The target is 4-oxalocrotonate tautomerase from Orbaceae, possibly shown as a single domain.

Target sequence: MPILTLTTSIAITESKQEKIAKSLTTLTSQCLHKNKDVTMVNIVPDHGLWFGANGLVTDAVYQLSIFITAGTNTEKDIVSWLDETWQYLRKELDIADDSVCYTSVLNNDGTNWGFNGINQSTRNKT

Starting binder, an antibody Fv with each chain numbered sequentially: VH: QVQLVQSGPEVKKPGTSMKISCKASGFDISMSYMQWVRQARGQRLEWIGWISPFSGNTNYAQKFQERVTITRDMSTSTAYMELSSLRSEDTAVYYCAAMLLDDEYFAYWGQGTLVTVSS VL: DIQMTQSPSSLSASVGDRVTITCRASQSVYSDLNWYQQKPGRAPKLLIYAASSLQSGVPSRFSGSGSGTDFTLTISSLQPEDFATYYCQQDYGRTYTFGQGTKLEIK

The two are predicted to dock like this:
Amino acid sequence: MPILTLTTSIAITESKQEKIAKSLTTLTSQCLHKNKDVTMVNIVPDHGLWFGANGLVTDAVYQLSIFITAGTNTEKDIVSWLDETWQYLRKELDIADDSVCYTSVLNNDGTNWGFNGINQSTRNKT
Amino acid sequence: QVQLVQSGPEVKKPGTSMKISCKASGFDISMSYMQWVRQARGQRLEWIGWISPFSGNTNYAQKFQERVTITRDMSTSTAYMELSSLRSEDTAVYYCAAMLLDDEYFAYWGQGTLVTVSS
Amino acid sequence: DIQMTQSPSSLSASVGDRVTITCRASQSVYSDLNWYQQKPGRAPKLLIYAASSLQSGVPSRFSGSGSGTDFTLTISSLQPEDFATYYCQQDYGRTYTFGQGTKLEIK
């Protein structure tokens, strides 16, 4: 049950946000083999991002994170997801090749997170 | 109008290679995973692999890993599948199919290409 | 690879009949299960995606159900144009696989 957060410097129409959310859900299923039915995508458009401690980034950039259960993916899966999401988002958001866009994978113990009051460790046993 | 048009039938000898083209029109190939599937007479559909429109990375079924190459040419909106070291059991109809990233389903199929491998 | 097993392999039915075809995966594919119709000499046609979602342009007499390992395609009232071979296909795993097919014949 992954949770994705995409924060970006550019404004994105509501219909384009829907396209990106569906696309990221698909890529997460293809690369990390996560259940699409319980994948959540949070999009934060038109947000201030500072890089290099010197000022607000004026070009298109983003930060992407994903929260997953530790031990459910190999390094090969993660490398694939990092590459596919970068290539997709760079094209979709028109990111320049020399831009720095951070992407992180947050592996969390299955006891420490879940949904609707039940942790992932308990859900995996059923 | 969404359309996938494949190259014509081929007759090949064992040990040779074949390459099938699949030209797309009416949709954005630059946002579509192009897939290849084959079907021998009276047999089930068999997935061969796909190519990412974003990275150009490929994913092949293990059975084909050593013999298949899937490529694409964005300028002509065309995907290609090449299978080498052909055997008689490679005789089949080969299909291309498009999977849209935001739809993710094999919704659009080419007409199929019969490849016959005989000595 | 995730193996897909369909049942039955073939069946005979009459126009107006209710028809049920099952598909079992060797491991959970969650809802990542598609159903296709194929007529002789034609490419497969997508009917159902994501286990239960009806593809645009497909008649409402077709429905899909199930999740995990067990899936069902139902045709509520069989029509003459529905005589074909039906395939399930999973798109969850690293490789995609199809069931062996179910041939639906006119009685």

Structures and outcomes alike are computed: each effect is read from a structure prediction model's view of the interface, and no experiment has confirmed any of them.

## Trial 1: light-chain Y92F

Light-chain Y92 sits in CDR-L3 against the target's H33. Its ring packs there, its side chain hydrogen-bonds to the H33 backbone, and its own backbone makes another hydrogen bond to H33. The swap removes only the hydroxyl. Does light-chain Y92F make this binder a weaker predicted binder of the target?

Result: No, a stronger one, by the model's estimate, and F92 carries forward. The ring still packs on H33, but both hydrogen bonds disappear. The contacts alone don't explain the gain; perhaps a purely hydrophobic ring simply suits this spot better than one with a polar group to satisfy.

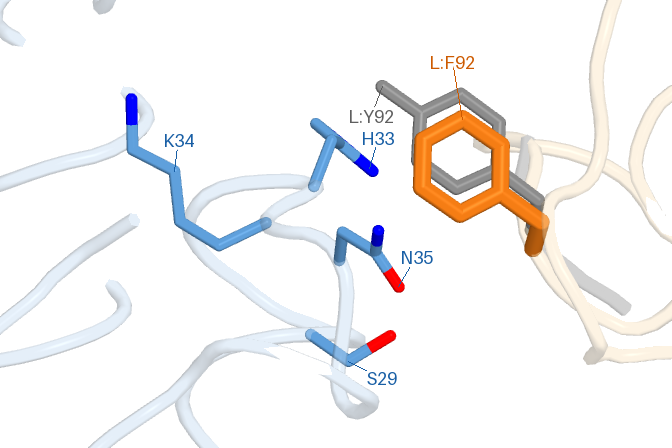
Light-chain Y92F beside target H33 and N35, with the old side chain in gray, the new one in orange and the target's residues in blue. Throughout, dashed lines are the polar contacts of just the one model drawn; the discussion ignores those that don't recur across predictions.

## Trial 2: heavy-chain F54Y + S55F + light-chain Y30F

In CDR-H2, heavy-chain F54 packs on the target's Q87, Y88 and K91, while S55 hydrogen-bonds to E84. Across the interface, light-chain Y30 in CDR-L1 packs on N35. After all three swaps, is the binder predicted to bind the target more or less avidly?

Result: Far less avidly, it seems, so the incumbent stays. Y54 keeps only Q87 as a packing partner, and F55 now packs on D83 and E84. Heavy-chain N57 also loses its hydrogen bonds to those two acids. A likely factor is F55, which sets a greasy ring against acidic residues where a small polar side chain had been. F30 still packs on N35, but the swaps can't be judged separately.

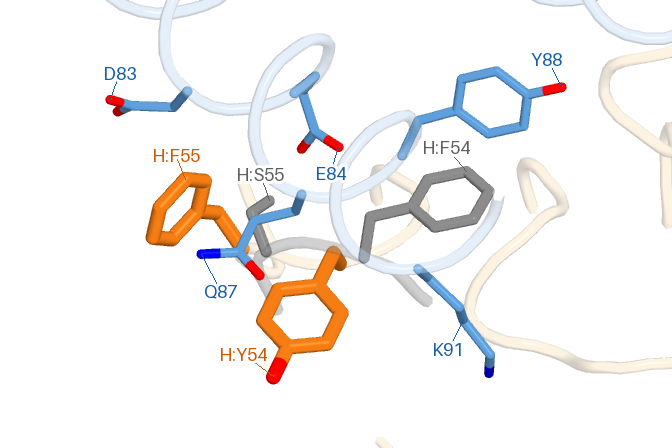
Heavy-chain F54Y + S55F near target D83, E84, Q87, Y88 and K91.

## Trial 3: heavy-chain M31D + D102E + light-chain R94N

Heavy-chain M31, in CDR-H1, packs on the target's Y88 and K91. D102, in CDR-H3, packs on K19. Light-chain R94, in CDR-L3, packs on H33 and forms a salt bridge with the target's D77. Would this trio be a step backward for the binder's predicted affinity?

Result: No, a step forward, and all three swaps carry forward. D31 forms a salt bridge with K91, and E102 reaches both K19 and K22. N94 gives up the bridge to D77 and only grazes Q30. Placing acids beside the target's lysines probably helps, though the trio can't show which swap matters most.

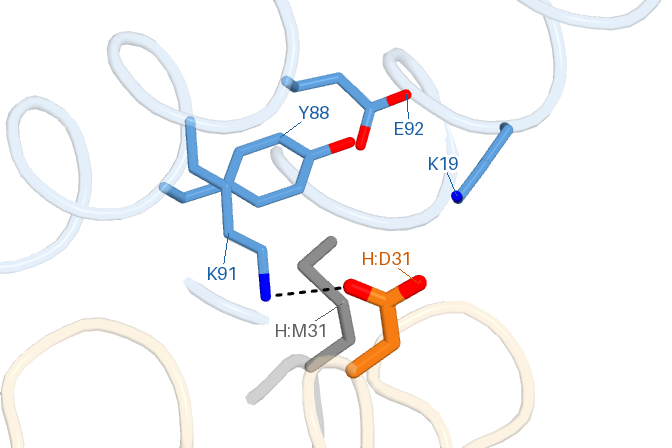
Heavy-chain M31D near target K19, Y88, K91 and E92.

## Trial 4: light-chain N94Q

The newly placed light-chain N94 makes only slight contact with the target's Q30. Glutamine has the same amide on a longer arm. Is it correct to say that the N94Q variant outperforms the incumbent in predicted binding?

Result: Incorrect; it is expected to underperform, and N94 stays. Q94 actually touches more, packing on Q30 and hydrogen-bonding to S80, while neighboring G93 loses a backbone hydrogen bond to S29. These contacts don't settle why the variant falls behind. They do show that extra reach is no guarantee of a better prediction.

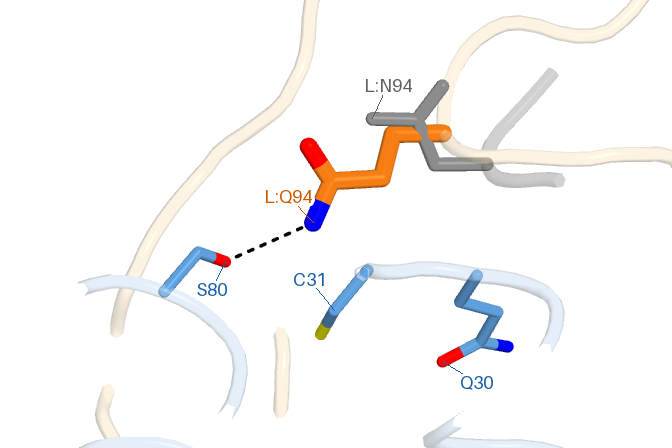
Light-chain N94Q near target Q30, C31 and S80.

## Trial 5: heavy-chain D31Q + S55N

Heavy-chain D31 holds its salt bridge with the target's K91. S55 hydrogen-bonds to E84 and packs on Q87. Do these two swaps make this binder a weaker predicted binder?

Result: Yes, weaker, so both original residues remain. N55 hydrogen-bonds to D83 and E84, but Q31 packs only on Y88. Being neutral, Q31 can't pair by charge with K91, and it doesn't pack there either, which may be part of the cost. The share due to S55N is unknown.

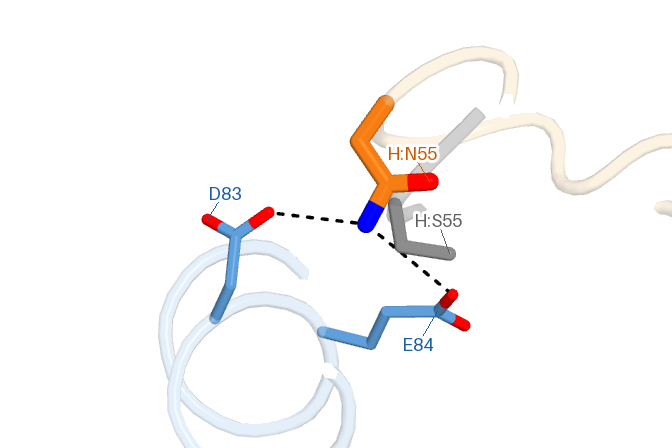
Heavy-chain S55N near target D83 and E84, with the old binder laid onto the new pose.

## Trial 6: heavy-chain N57D + light-chain F92Y

Heavy-chain N57, in CDR-H2, hydrogen-bonds to the target's D83 and E84. Light-chain F92 packs on H33, and this swap returns it to the starting tyrosine. After the pair, would the binder be expected to bind more or less avidly?

Result: Far less avidly, it seems; the incumbent stands. D57 drops both acids and hydrogen-bonds to S80 instead, while Y92 shifts its packing from H33 to N35. A negative charge facing D83 and E84 is probably repelled, although the tyrosine may share the blame.

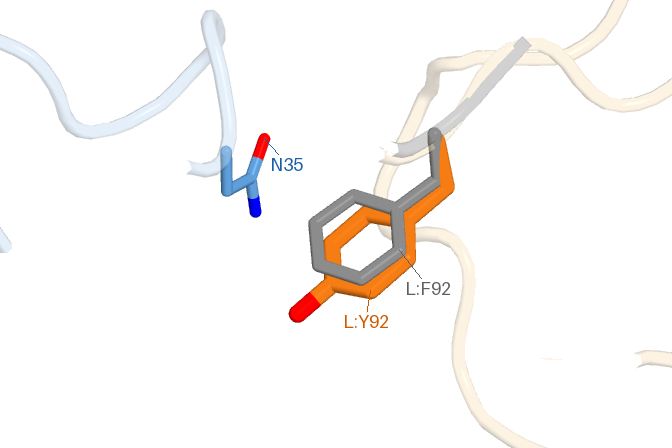
Light-chain F92Y near target N35, with the old binder laid onto the new pose.

## Trial 7: light-chain S31Y + Y96G

Light-chain S31, in CDR-L1, hydrogen-bonds to the target's D37. Y96, in CDR-L3, makes only light contact with Q30. One swap adds a great deal of bulk, and the other removes a whole side chain. Would the pair be a step backward for predicted binding?

Result: Yes, binding is predicted to worsen greatly, and neither swap is kept. The model no longer settles on a reliable placement, so there are no new contacts to interpret. Tyrosine may be too large for serine's place, but the loss of the Y96 ring could matter as well.

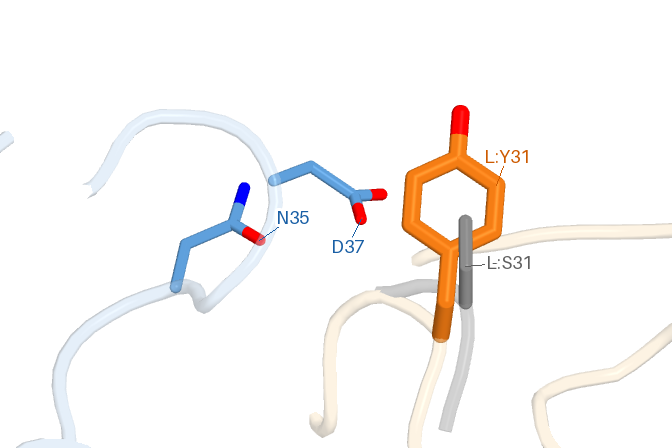
Light-chain S31Y near target N35 and D37.

## Trial 8: heavy-chain D31Y

Heavy-chain D31 and its salt bridge with the target's K91 come up again, this time alone. Tyrosine trades the charge for a large aromatic ring. Is it correct to say that the D31Y variant outperforms the incumbent in predicted binding?

Result: Incorrect; predicted performance is on par, and D31 stays. Y31 packs on K19, K91 and E92 and hydrogen-bonds to E92. The broad contact of the ring plausibly makes up for the lost charge pairing.

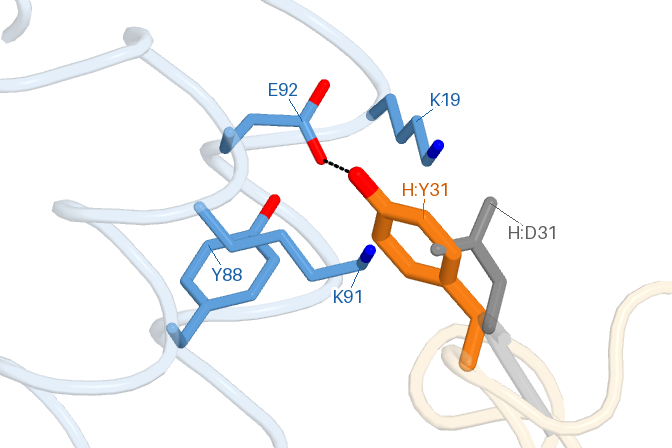
Heavy-chain D31Y near target K19, Y88, K91 and E92.

## Trial 9: heavy-chain S30E + F54D + light-chain Y30H

Heavy-chain S30, in CDR-H1, makes a backbone hydrogen bond to the target's K91. F54 packs on Q87, Y88 and K91, and light-chain Y30 packs on N35. Do these three swaps make this a weaker predicted binder?

Result: Yes, much weaker, and none is retained. The predicted placement is too uncertain to assign contacts to any of the new residues. Replacing the F54 ring with a small charged group probably strips away hydrophobic contact, but the other two swaps can't be cleared.

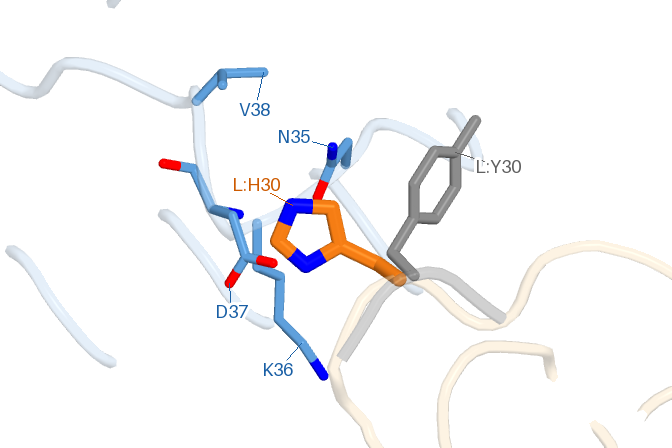
Light-chain Y30H near target N35, K36, D37 and V38, with the variant laid onto the earlier design's pose.

## Trial 10: heavy-chain Y33N + light-chain Y30F

Heavy-chain Y33, in CDR-H1, lightly touches the target's L27, Q30 and E84. Light-chain Y30 packs on N35. With both swapped, is binding predicted to be more or less avid?

Result: Less avid, it seems, so both tyrosines stay. N33 grazes only Q30, while F30 packs on N35 much as before. The smaller, polar asparagine offers less to L27, a reasonable suspect, yet a cost from Y30F can't be excluded.

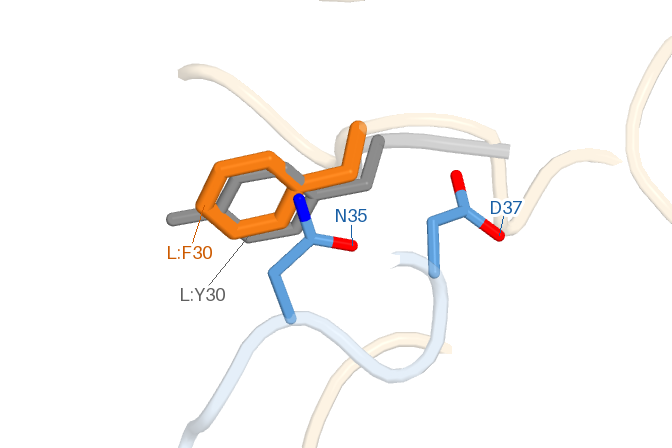
Light-chain Y30F near target N35 and D37.

## Trial 11: light-chain D91T

Light-chain D91, in CDR-L3, forms a salt bridge with the target's K36. Threonine is neutral, so that bridge must go. Would D91T be a step backward for predicted binding?

Result: No, a step forward, and T91 joins the incumbent. Its backbone now hydrogen-bonds to K36. Heavy-chain E104 and light-chain D32 can also pair with this lysine, so a third acid was perhaps more crowding than help.

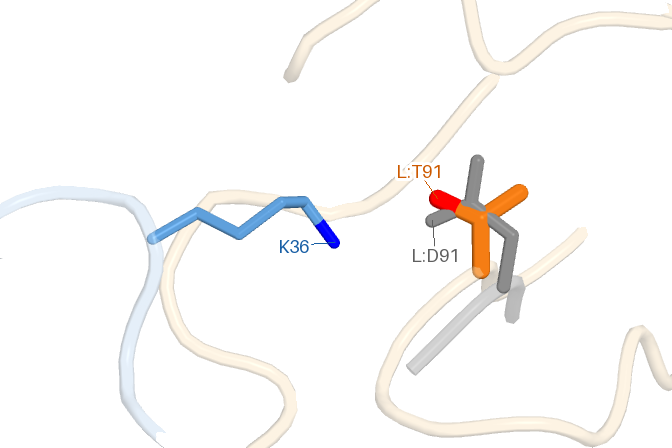
Light-chain D91T near target K36.

## Trial 12: heavy-chain L101H

Heavy-chain L101, in CDR-H3, packs on the target's S23, T26, L27 and Y88, and its backbone hydrogen-bonds to T26. Is it correct to say that the L101H variant outperforms the incumbent in predicted binding?

Result: Incorrect; it is predicted to underperform, and L101 remains. H101 gains a hydrogen bond to S23 but packs only on S23 and Y88. The more polar ring likely makes a poorer partner for this partly greasy surface, where contact with L27 is lost.

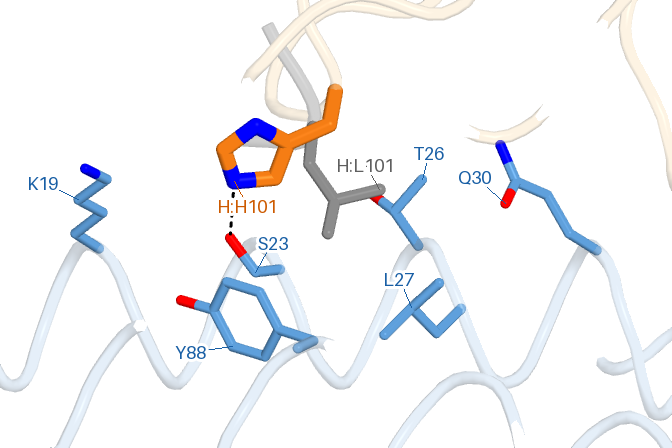
Heavy-chain L101H near target S23, T26, L27 and Y88.

## Trial 13: heavy-chain F54I + light-chain Y30Q + S31T

Heavy-chain F54 packs on the target's Q87, Y88 and K91. Light-chain Y30 packs on N35, and S31 hydrogen-bonds to D37 through both backbone and side chain. Do these swaps make the binder a weaker one, as modelled?

Result: Yes, much weaker; the incumbent is unchanged. Again the model finds no placement it can trust. Two aromatic rings vanish together, a plausible cause, though the added methyl of T31 can't be ruled out.

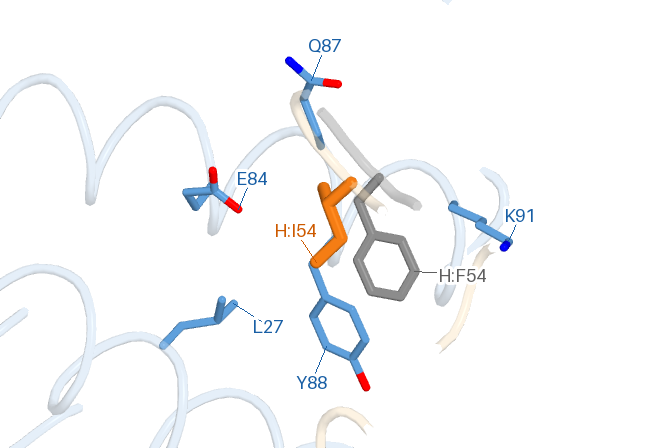
Heavy-chain F54I near target L27, E84, Q87, Y88 and K91.

## Trial 14: heavy-chain E104G + light-chain Y96F

Heavy-chain E104, in CDR-H3, packs on the target's T26 and K36 and forms a salt bridge with K36. Light-chain Y96 hydrogen-bonds to Q30. After both swaps, is the binder expected to bind more or less avidly?

Result: More avidly, it seems, and both swaps carry forward. G104 makes a backbone hydrogen bond to K36, and F96 packs on Q30. Elsewhere, heavy-chain D28 gains a salt bridge with K91. One possible reason is that K36 doesn't need this acid while D32 is nearby, but the pair leaves each swap's share open.

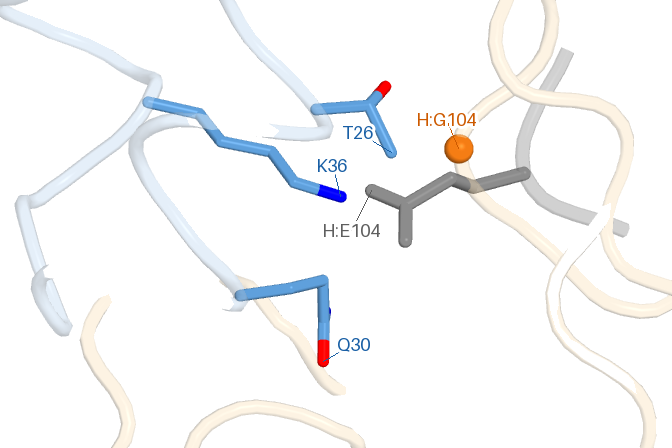
Heavy-chain E104G near target T26, Q30 and K36.

## Trial 15: heavy-chain D31M + P53A + light-chain N94Y

Heavy-chain D31 pairs with the target's K91, P53 in CDR-H2 brushes L27 and E84, and light-chain N94 hydrogen-bonds to H33. Would the three swaps together be a step backward for predicted binding?

Result: No, more like standing still, so the incumbent is kept. M31 packs on Y88, K91 and E92. Y94 packs on H33 and hydrogen-bonds to D77, while A53 has no lasting contact. New packing may offset the lost charge pairing, with any individual effects hidden in the total.

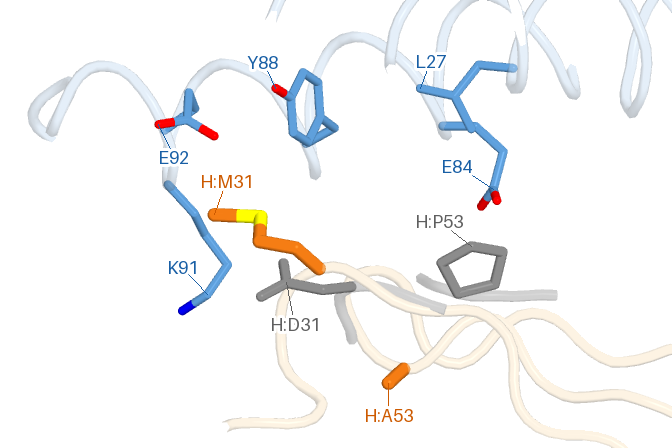
Heavy-chain D31M + P53A near target L27, E84, Y88, K91 and E92.

## Trial 16: light-chain Y30L

Light-chain Y30 packs on the target's N35, and here it changes alone. Leucine is hydrophobic but has no ring. Is it correct to say that the Y30L variant outperforms the incumbent in predicted binding?

Result: Incorrect; it is predicted to fall far short, and Y30 stays. L30 still packs on N35, so the local contact doesn't explain the size of the drop. On the heavy chain, N57 loses its hydrogen bond to S80 and E102 its salt bridge with K19. The missing aromatic ring is the likeliest source, but the route is unclear.

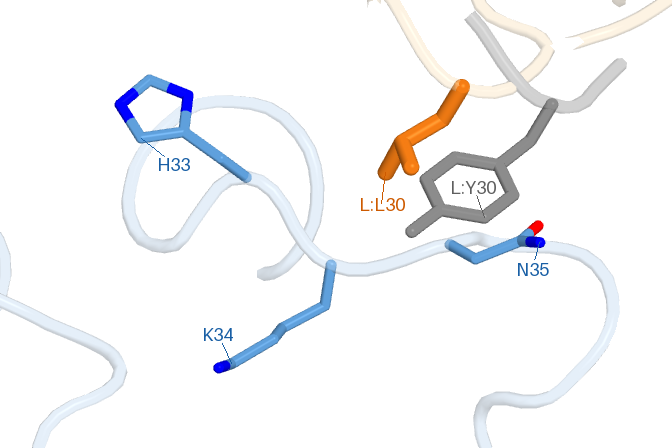
Light-chain Y30L near target H33, K34 and N35.

## Trial 17: heavy-chain P53M + light-chain D32A + F92L

Heavy-chain P53 brushes the target's L27 and E84. Light-chain D32, in CDR-L1, packs on K36 and forms a salt bridge with it. F92 packs on H33 and makes a backbone hydrogen bond there. Do these swaps make the binder a weaker predicted binder?

Result: No, predicted binding is unchanged, and the incumbent stays. M53 and A32 have no lasting target contact, while L92 still packs on H33. Leucine's hydrophobic contact may partly stand in for the ring, but the contacts don't show what offsets the lost charge pair.

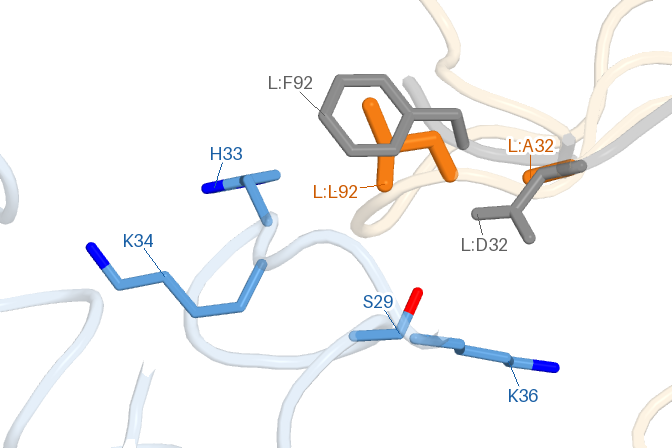
Light-chain F92L + D32A near target H33 and K36.

## The best design

The incumbent from trial 14 finishes as the overall best, predicted to bind far better than the starting design. It carries heavy-chain M31D, D102E and E104G, and light-chain D91T, Y92F, R94N and Y96F.

Final binder, heavy and light chains: VH: QVQLVQSGPEVKKPGTSMKISCKASGFDISDSYMQWVRQARGQRLEWIGWISPFSGNTNYAQKFQERVTITRDMSTSTAYMELSSLRSEDTAVYYCAAMLLEDGYFAYWGQGTLVTVSS VL: DIQMTQSPSSLSASVGDRVTITCRASQSVYSDLNWYQQKPGRAPKLLIYAASSLQSGVPSRFSGSGSGTDFTLTISSLQPEDFATYYCQQTFGNTFTFGQGTKLEIK

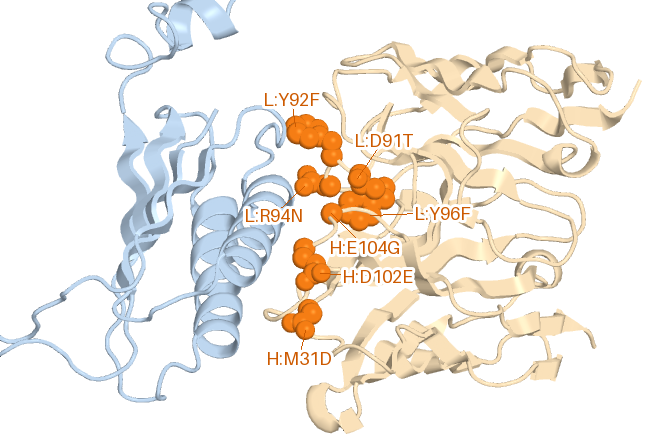
The whole final complex, with the target in pale blue, the binder in pale orange and the side chains that differ from the start as orange spheres.

## What this target wants from a binder

The predictions favor a heavy chain that offers hydrophobic side chains to the target's helices. L101 should stay greasy against S23, L27 and Y88; histidine alone costs binding there. F54 covers Q87 and Y88, and every variant that changes it falls far behind, though always with other swaps. Y33 adds contact with L27 and Q30.

Around that core, charge should be matched. D28 and D31 pair with K91, and E102 pairs with K19. Position 31 also seems to accept tyrosine, and methionine within a trio, whereas glutamine appears only in a losing pair. Near D83 and E84, small neutral polar residues such as S52 and S55 look suitable. An acid at position 57 is best avoided, with the caution that it was tried only alongside another swap.

On the light chain, Y30 against N35 is the clearest requirement: leucine alone is predicted to be very costly, and phenylalanine, histidine and glutamine appear only in losing combinations. S31 suits D37 as a small polar residue. Position 92 favors a hydrophobic side chain on H33, with phenylalanine preferred to tyrosine and leucine tolerated in one trio. F96 packs on Q30. At position 94, asparagine beats glutamine, while tyrosine holds level in a trio.

K36 needs restraint. D32 pairs with it, but neutral T91 is favored over an acid, G104 arrives in a winning pair, and even D32A is tolerated in company. Heavy-chain P53 seems to matter little. More contacts don't always mean a better prediction, so each swap is best judged by its outcome as well as by what it touches.